User: Which surface does this 66-residue minibinder cover on its target, the [ribosomal protein bS18]-alanine N-acetyltransferase from Myxococcota?

Target: MILPMSEADVAAVLAIDPDVREGQLREELTRAWARLRVDRAGGDVLGYVLFWHVTDEIHLLNVAVDPRARRQGRGRALVEEVVGYARANAAAKVLLEVRRSNEPALALYRSLGFEEINVRRRYYDDGEDAIEMMLALIR

Starting binder: MKKIKYQLVVVDDDDDSGIAKELIPVDEETSEEEIEDIADEILSKGDYTVYVLEPLGTMKLFKEYR

Predicted structure:
Amino acid sequence: MILPMSEADVAAVLAIDPDVREGQLREELTRAWARLRVDRAGGDVLGYVLFWHVTDEIHLLNVAVDPRARRQGRGRALVEEVVGYARANAAAKVLLEVRRSNEPALALYRSLGFEEINVRRRYYDDGEDAIEMMLALIR
Amino acid sequence: MKKIKYQLVVVDDDDDSGIAKELIPVDEETSEEEIEDIADEILSKGDYTVYVLEPLGTMKLFKEYR
Repeated sequence: MILPMSEADVAAVLAIDPDVREGQLREELTRAWARLRVDRAGGDVLGYVLFWHVTDEIHLLNVAVDPRARRQGRGRALVEEVVGYARANAAAKVLLEVRRSNEPALALYRSLGFEEINVRRRYYDDGEDAIEMMLALIR
Repeated sequence: MKKIKYQLVVVDDDDDSGIAKELIPVDEETSEEEIEDIADEILSKGDYTVYVLEPLGTMKLFKEYR
């Protein structure tokens, strides 16, 4: 079940996504424009999503699934939660950046109707390019 | 396109909708003085807060202008 994230979920989310730091995650919990959702099953947090709501745009910033729970459609369900939020709030688009090398994520986003709109060179700290993708919504 | 160094998020202090008013990417060639000028321009137009945030992966507050 995908639910709003609370303080009780912080430790589990940090365990799922080692690239996010506790201080950063806690800042997002306090930001009025930030939305954090967790996928919880049987008391376990198995994934999460972070997105921002800015004007008529939704910016998908992070999505991660517990490695032990991958390939069960959870990543798709988390992204669909963001798209559902965008539609429910009459947003015009959903935007994201994804590593050029992340073929599973690229395939997932394409399957949901996201299209590549740009390449951001050396976007990540290790120098990898990002693919910028957009889902245009009909309101 | 040049590497984005910060995202500027503009919030209307009088708006409780939970929706930011603007997102302004600034690239690695944008100086801190230029960022201050952007923030000052925005602040001159009303009661806003401008957050200067690092992009995805680190997402930490660099500065806040009020």

Expert: It covers the target's Trp33 and Trp52, pairs backbones with the stretch from His53 to Thr55, and reaches helical Gln24 and the loop around Tyr123. All structures and binding changes here are computed, not measured.

User: Is the binder variant p.Val11Pro + p.Lys21His stronger or weaker than the start?

Expert: Far weaker, by prediction. Position 11 still meets target Trp33 and position 21 still grazes target Thr55, so contacts don't explain it. Proline may disturb the binder's first strand, but neither substitution is tested alone.

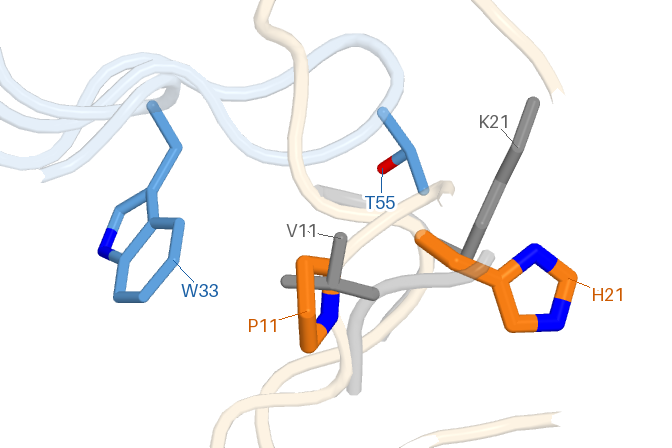
Binder p.Val11Pro + p.Lys21His by target Trp33 and Thr55, with old side chains gray, new ones orange and target residues blue. Throughout, dashed lines are the polar contacts of just the one model drawn; the discussion ignores those that don't recur across predictions.

User: Is p.Ala20Thr predicted to be the better binder?

Expert: No, far worse. Ala20, in the binder's second strand, nestles against target Trp33 and Val54 and hydrogen-bonds to the backbone of His53 and Thr55. Threonine yields no reliable pose, perhaps for lack of room.

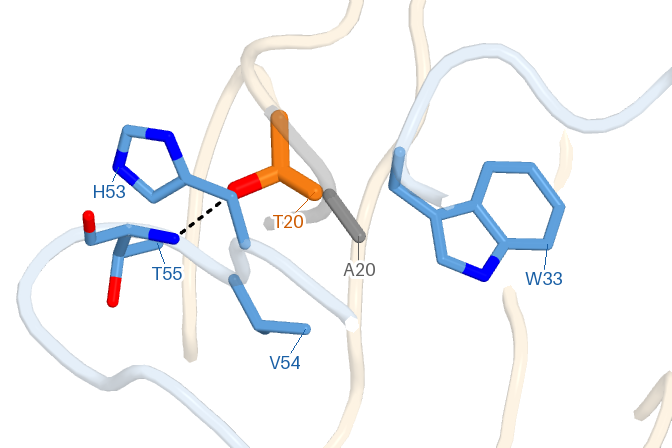
Binder p.Ala20Thr with target Trp33, His53, Val54 and Thr55.

User: With p.Ile4Gln, would you call the binder stronger or weaker?

Expert: Neither; it is predicted comparable. This loop position only skims target Arg120, and glutamine adds just a brush with Tyr123. The start remains the current lead.

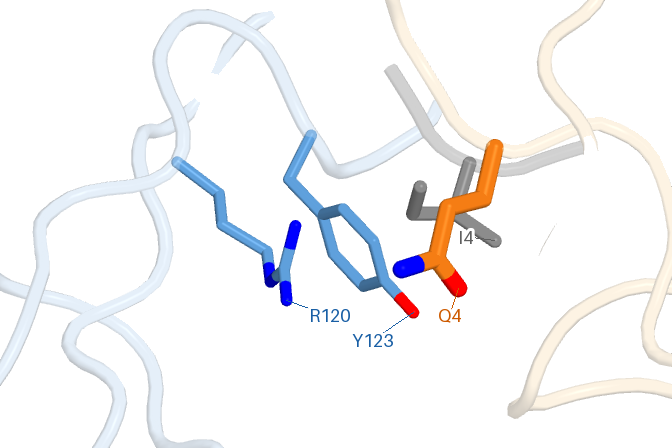
Binder p.Ile4Gln with target Arg120 and Tyr123.

User: Is p.Val11Phe + p.Gly18Val tighter or looser than the current lead?

Expert: Far looser as modelled, with no dependable placement. Binder Val11 originally rests on target Trp33, and the backbone of loop Gly18 hydrogen-bonds to target Arg35. Either added bulk or lost glycine flexibility could be responsible.

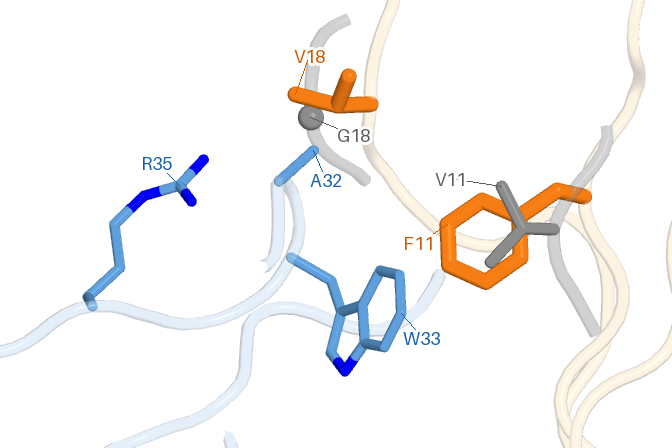
Binder p.Val11Phe + p.Gly18Val with target Ala32, Trp33 and Arg35.

User: Does p.Val9Ala bring stronger binding?

Expert: No, predicted binding weakens greatly. In the binder's first strand, valine touches target Trp33 and Trp52, whereas alanine reaches only Trp33, probably leaving aromatic surface uncovered.

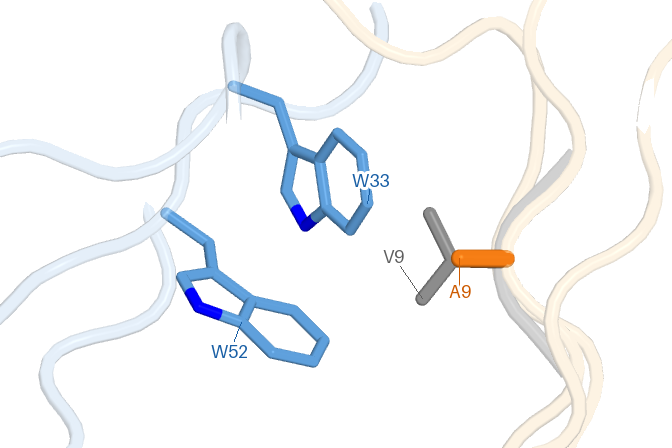
Binder p.Val9Ala with target Trp33 and Trp52.

User: Is p.Ala20Val + p.Lys21Arg stronger or weaker?

Expert: Much weaker in the prediction, and no trustworthy pose emerges. Binder Lys21 hardly meets the target, so crowding at position 20 is the likelier cause, as with threonine.

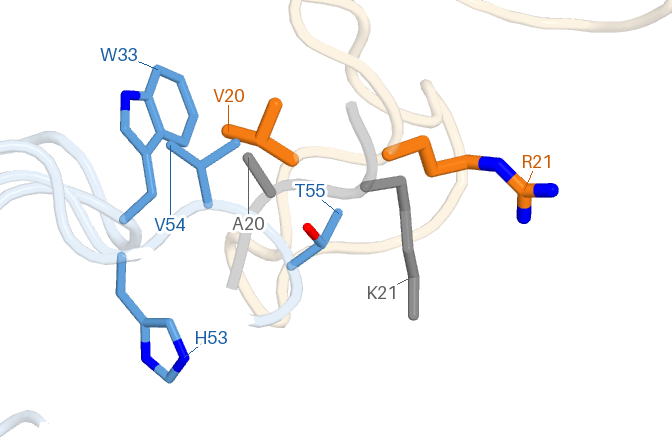
Binder p.Ala20Val + p.Lys21Arg with target Trp33, His53, Val54 and Thr55.

User: Is p.Ala20Lys predicted to bind better?

Expert: No, far worse, and the binder cannot be placed with confidence. Long, charged lysine seems ill suited to alanine's nonpolar niche against target Trp33 and Val54.

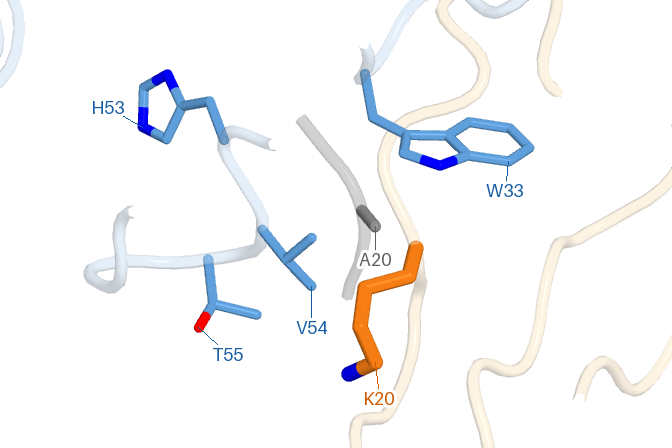
Binder p.Ala20Lys with target Trp33, His53, Val54 and Thr55.

User: Would p.Val9Thr make a stronger or weaker binder?

Expert: Weaker, as computed, though less severely than alanine. Threonine keeps target Trp33 but loses Trp52. It resembles valine in shape, which suggests that nonpolar character matters here.

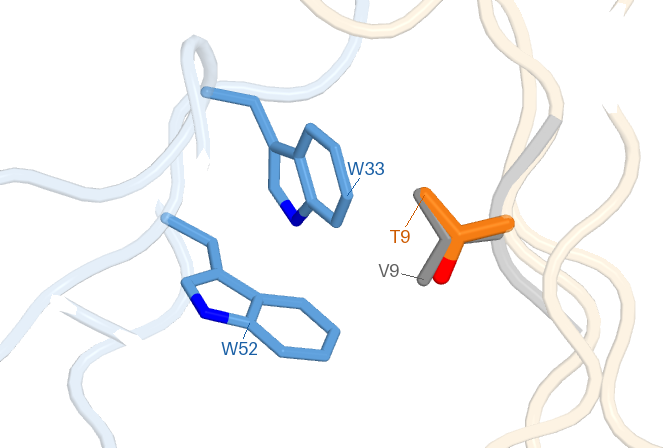
Binder p.Val9Thr with target Trp33 and Trp52.

User: Is p.Val9Met + p.Ile19Ser + p.Tyr51Leu tighter or looser?

Expert: Predicted looser. Methionine adds target Val54 to the tryptophan contacts, and leucine keeps target Trp33. However, serine at loop position 19 retains only target His53, losing Val54 and Thr55, and binder Leu53 leaves target Arg31. This step cannot separate those effects.

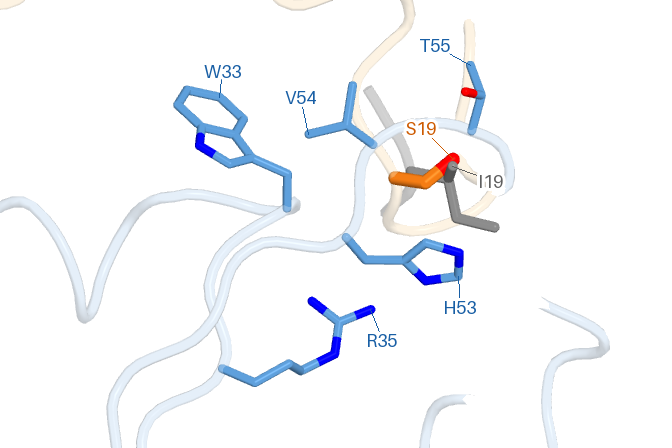
Binder p.Ile19Ser with target His53, Val54 and Thr55.

User: Does p.Thr58Gln strengthen binding?

Expert: No, modelled binding about matches the current lead. The pose shifts, and this loop residue trades a backbone hydrogen bond to target Gln24 for contact with Tyr124, possibly an even exchange.

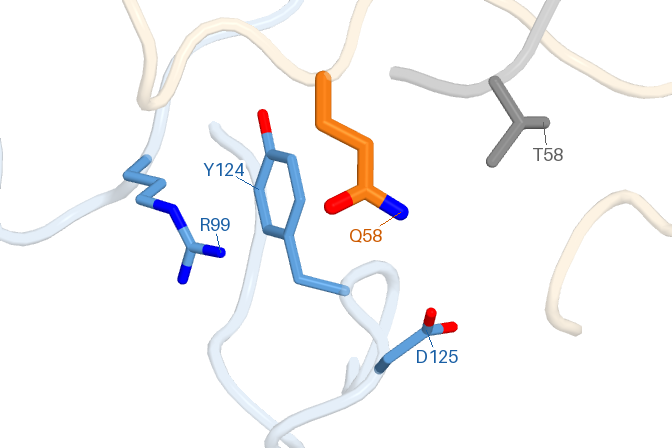
Binder p.Thr58Gln with target Arg99, Tyr124 and Asp125, the old binder laid onto the new pose.

User: Is p.Leu53Trp a stronger or weaker binder?

Expert: Weaker, by prediction. Leucine in the binder's third strand lies against target Arg31 and Trp52. Tryptophan keeps those and adds Glu27 and Trp33, so lost contact is no explanation; its bulk may fit awkwardly.

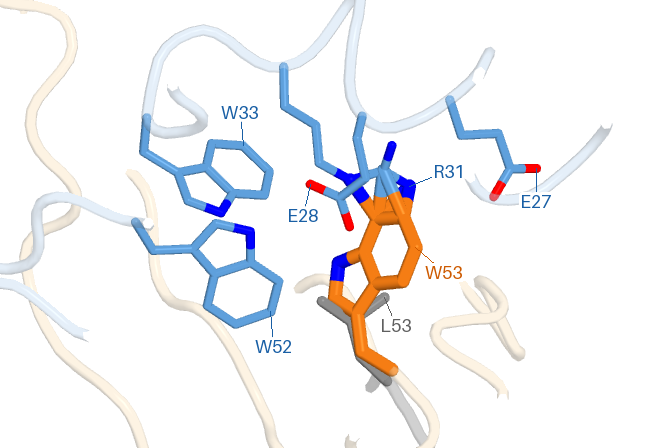
Binder p.Leu53Trp with target Glu27, Arg31, Trp33 and Trp52.

User: Is p.Ala20Asn predicted to be better?

Expert: No, far worse, without a credible pose. Polar asparagine, like the other larger residues, probably cannot fit where alanine's methyl meets target Trp33 and Val54.

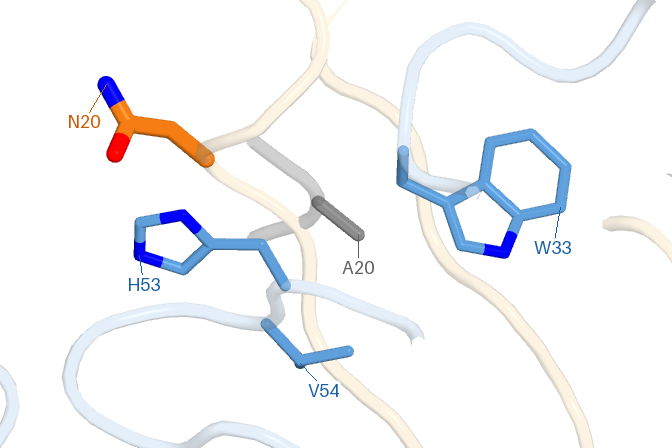
Binder p.Ala20Asn laid onto the earlier pose, with target Trp33, His53 and Val54.

User: With p.Met59Arg, would you expect a stronger or weaker binder?

Expert: Stronger, as predicted, and it becomes the current lead. Methionine in this loop contacts target Leu50 and Leu61. Arginine keeps target Leu61, exchanges Leu50 for Trp52, hydrogen-bonds to Asn62 and makes a backbone hydrogen bond with Arg31. Binder Gly57 also gains a backbone hydrogen bond to target Gln24. Arginine's greasy stem and polar tip appear to suit this mixed surface.

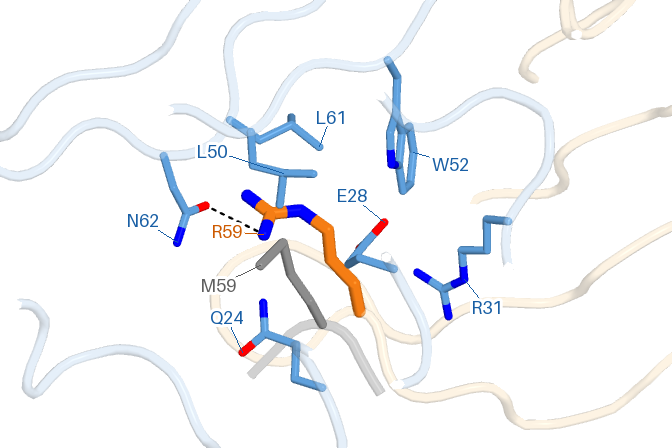
Binder p.Met59Arg with target Arg31, Leu50, Trp52, Leu61 and Asn62.

User: Relative to that lead, is p.Leu56Arg + p.Gly57Arg + p.Thr58Ser tighter or looser?

Expert: Predicted tighter, and all three carry forward. Position 56 leaves target Tyr123 and Tyr124 for a salt bridge with Glu97. Binder Arg57 keeps the bond to target Gln24 and picks up Tyr124, though it approaches like-charged Arg99. Position 58 still only grazes target Gln24. The charge pairing plausibly helps, but is not isolated.

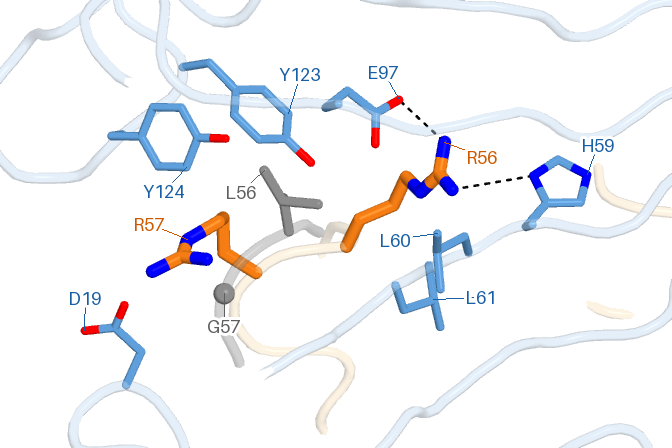
Binder p.Leu56Arg + p.Gly57Arg with target His59, Glu97, Tyr123 and Tyr124.

User: Does p.Ile4Lys + p.Lys60Leu bring stronger binding than the current lead?

Expert: Yes, computed binding strengthens, and both are kept. Position 4 has no lasting contact either way. At loop position 60, lysine merely brushes target Glu27 and Arg31, while leucine settles on helical Gln24 and Glu27, perhaps covering their nonpolar stems. Binder Arg56 also gains target His59. Neither substitution can take sole credit.

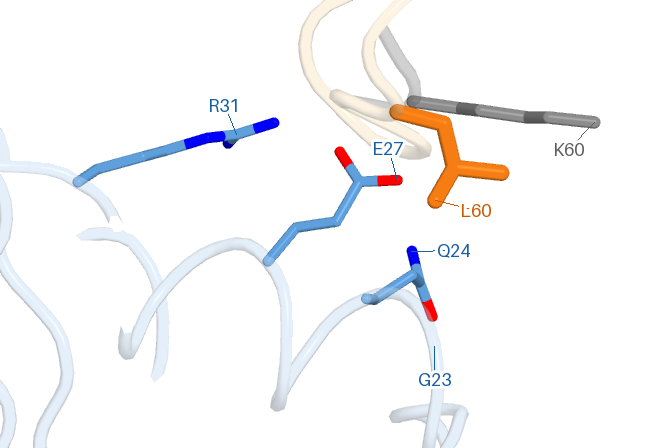
Binder p.Lys60Leu with target Gln24, Glu27 and Arg31.

User: Is p.Leu53Ile + p.Ser58Lys + p.Leu61Phe stronger or weaker?

Expert: Far weaker as modelled. The pose shifts: isoleucine adds target Trp33, position 58 moves its backbone hydrogen bond from target Gln24 to Arg21, and position 61 loses its bond to target Glu27. Binder Arg56 also loses contacts with target His59 and Glu97, so a displaced loop may be the cost.

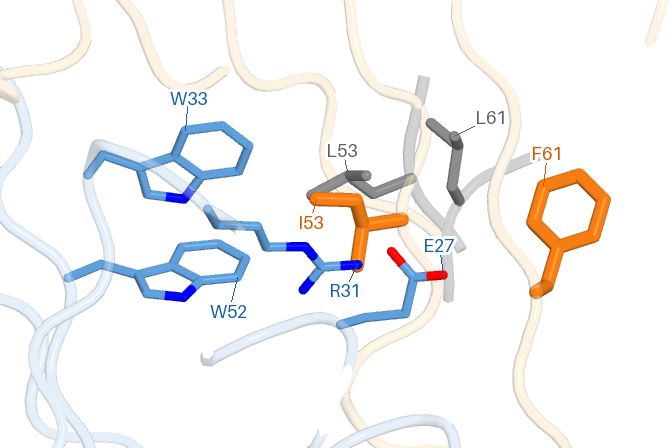
Binder p.Leu53Ile + p.Leu61Phe with target Glu27, Arg31, Trp33 and Trp52.

User: Is p.Pro55Asp predicted to be the better binder?

Expert: No, comparable, so it is not kept. Neither loop residue steadily touches the target, and a new contact between binder Gln7 and target Trp52 brings no evident benefit.

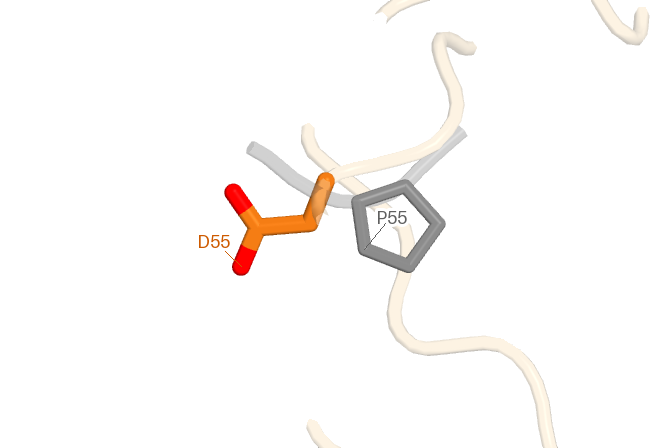
Binder p.Pro55Asp, with no target residue near enough to draw.

User: Would you call p.Val10Ile + p.Leu53Phe stronger or weaker?

Expert: Much weaker, by prediction. Position 10 stays off the interface. Phenylalanine adds target Trp33, but binder Arg56 loses its hold on target His59 while gaining Tyr123. The ring may unsettle the neighbouring loop, though an effect of isoleucine on the fold remains possible.

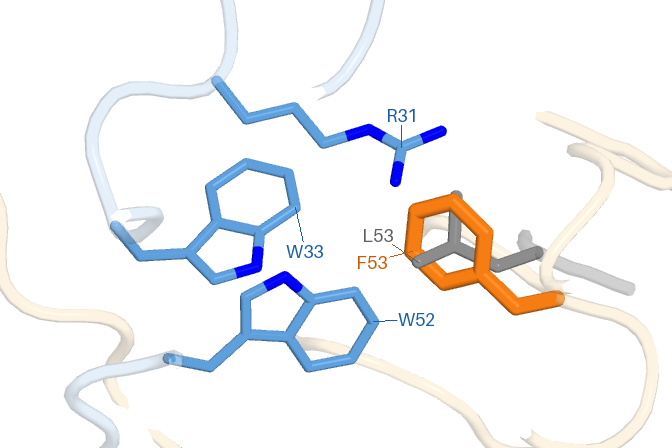
Binder p.Leu53Phe with target Arg31, Trp33 and Trp52.

User: Is p.Ala20Pro + p.Glu33Ser + p.Leu53Phe tighter or looser?

Expert: Far looser, as computed. Proline still meets target Trp33 and Val54 but, lacking an amide hydrogen, loses the backbone bond to His53. Binder Gly18 and Ile19 lose target Arg35 and Thr55, respectively. Helical position 33 makes no stable contact, and phenylalanine again adds target Trp33. Damaged strand pairing probably contributes.

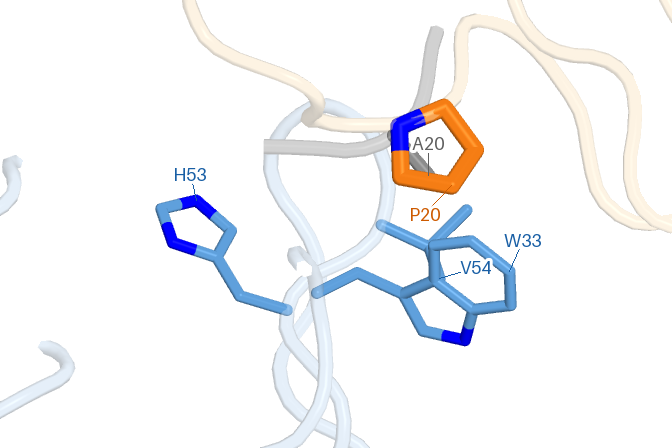
Binder p.Ala20Pro with target Trp33, His53 and Val54.

User: Which design is best overall?

Expert: The one carrying p.Ile4Lys + p.Leu56Arg + p.Gly57Arg + p.Thr58Ser + p.Met59Arg + p.Lys60Leu. It is predicted to bind far better than the start, with a confidently modelled interface.

Final binder: MKKKKYQLVVVDDDDDSGIAKELIPVDEETSEEEIEDIADEILSKGDYTVYVLEPRRSRLLFKEYR

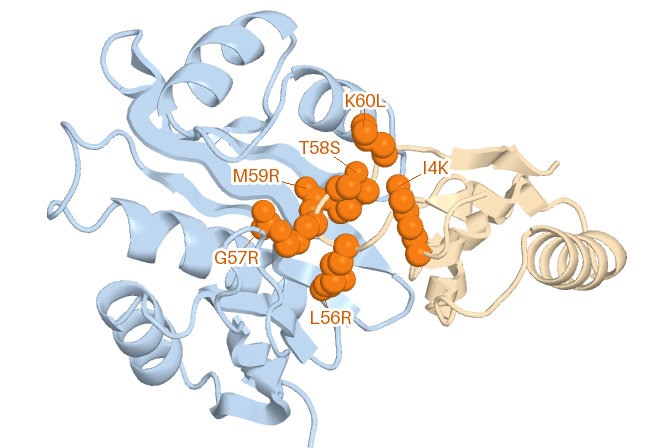
The final complex, target pale blue and binder pale orange, with side chains that differ from the start as orange spheres.

User: What does this target want from a binder?

Expert: The predictions favor a close, largely nonpolar fit over target Trp33 and Trp52, supplied by binder Val9, Val11, Tyr51 and Leu53. Binder Gly18, Ile19 and especially small Ala20 hold the adjoining strand region.

In the binder's loop, they favor arginines: in the final model, Arg56 pairs with target Glu97, Arg57 with target Asp125, and Arg59 with target Glu28 and Asn62. Binder Leu60 lies on the target helix, flanked by backbone hydrogen bonds from Ser58 and Leu61.

They disfavor enlarging binder position 20, making position 9 smaller or polar, and placing tryptophan at 53. Strand prolines and other replacements at 53 also look risky, though they appear only alongside other substitutions.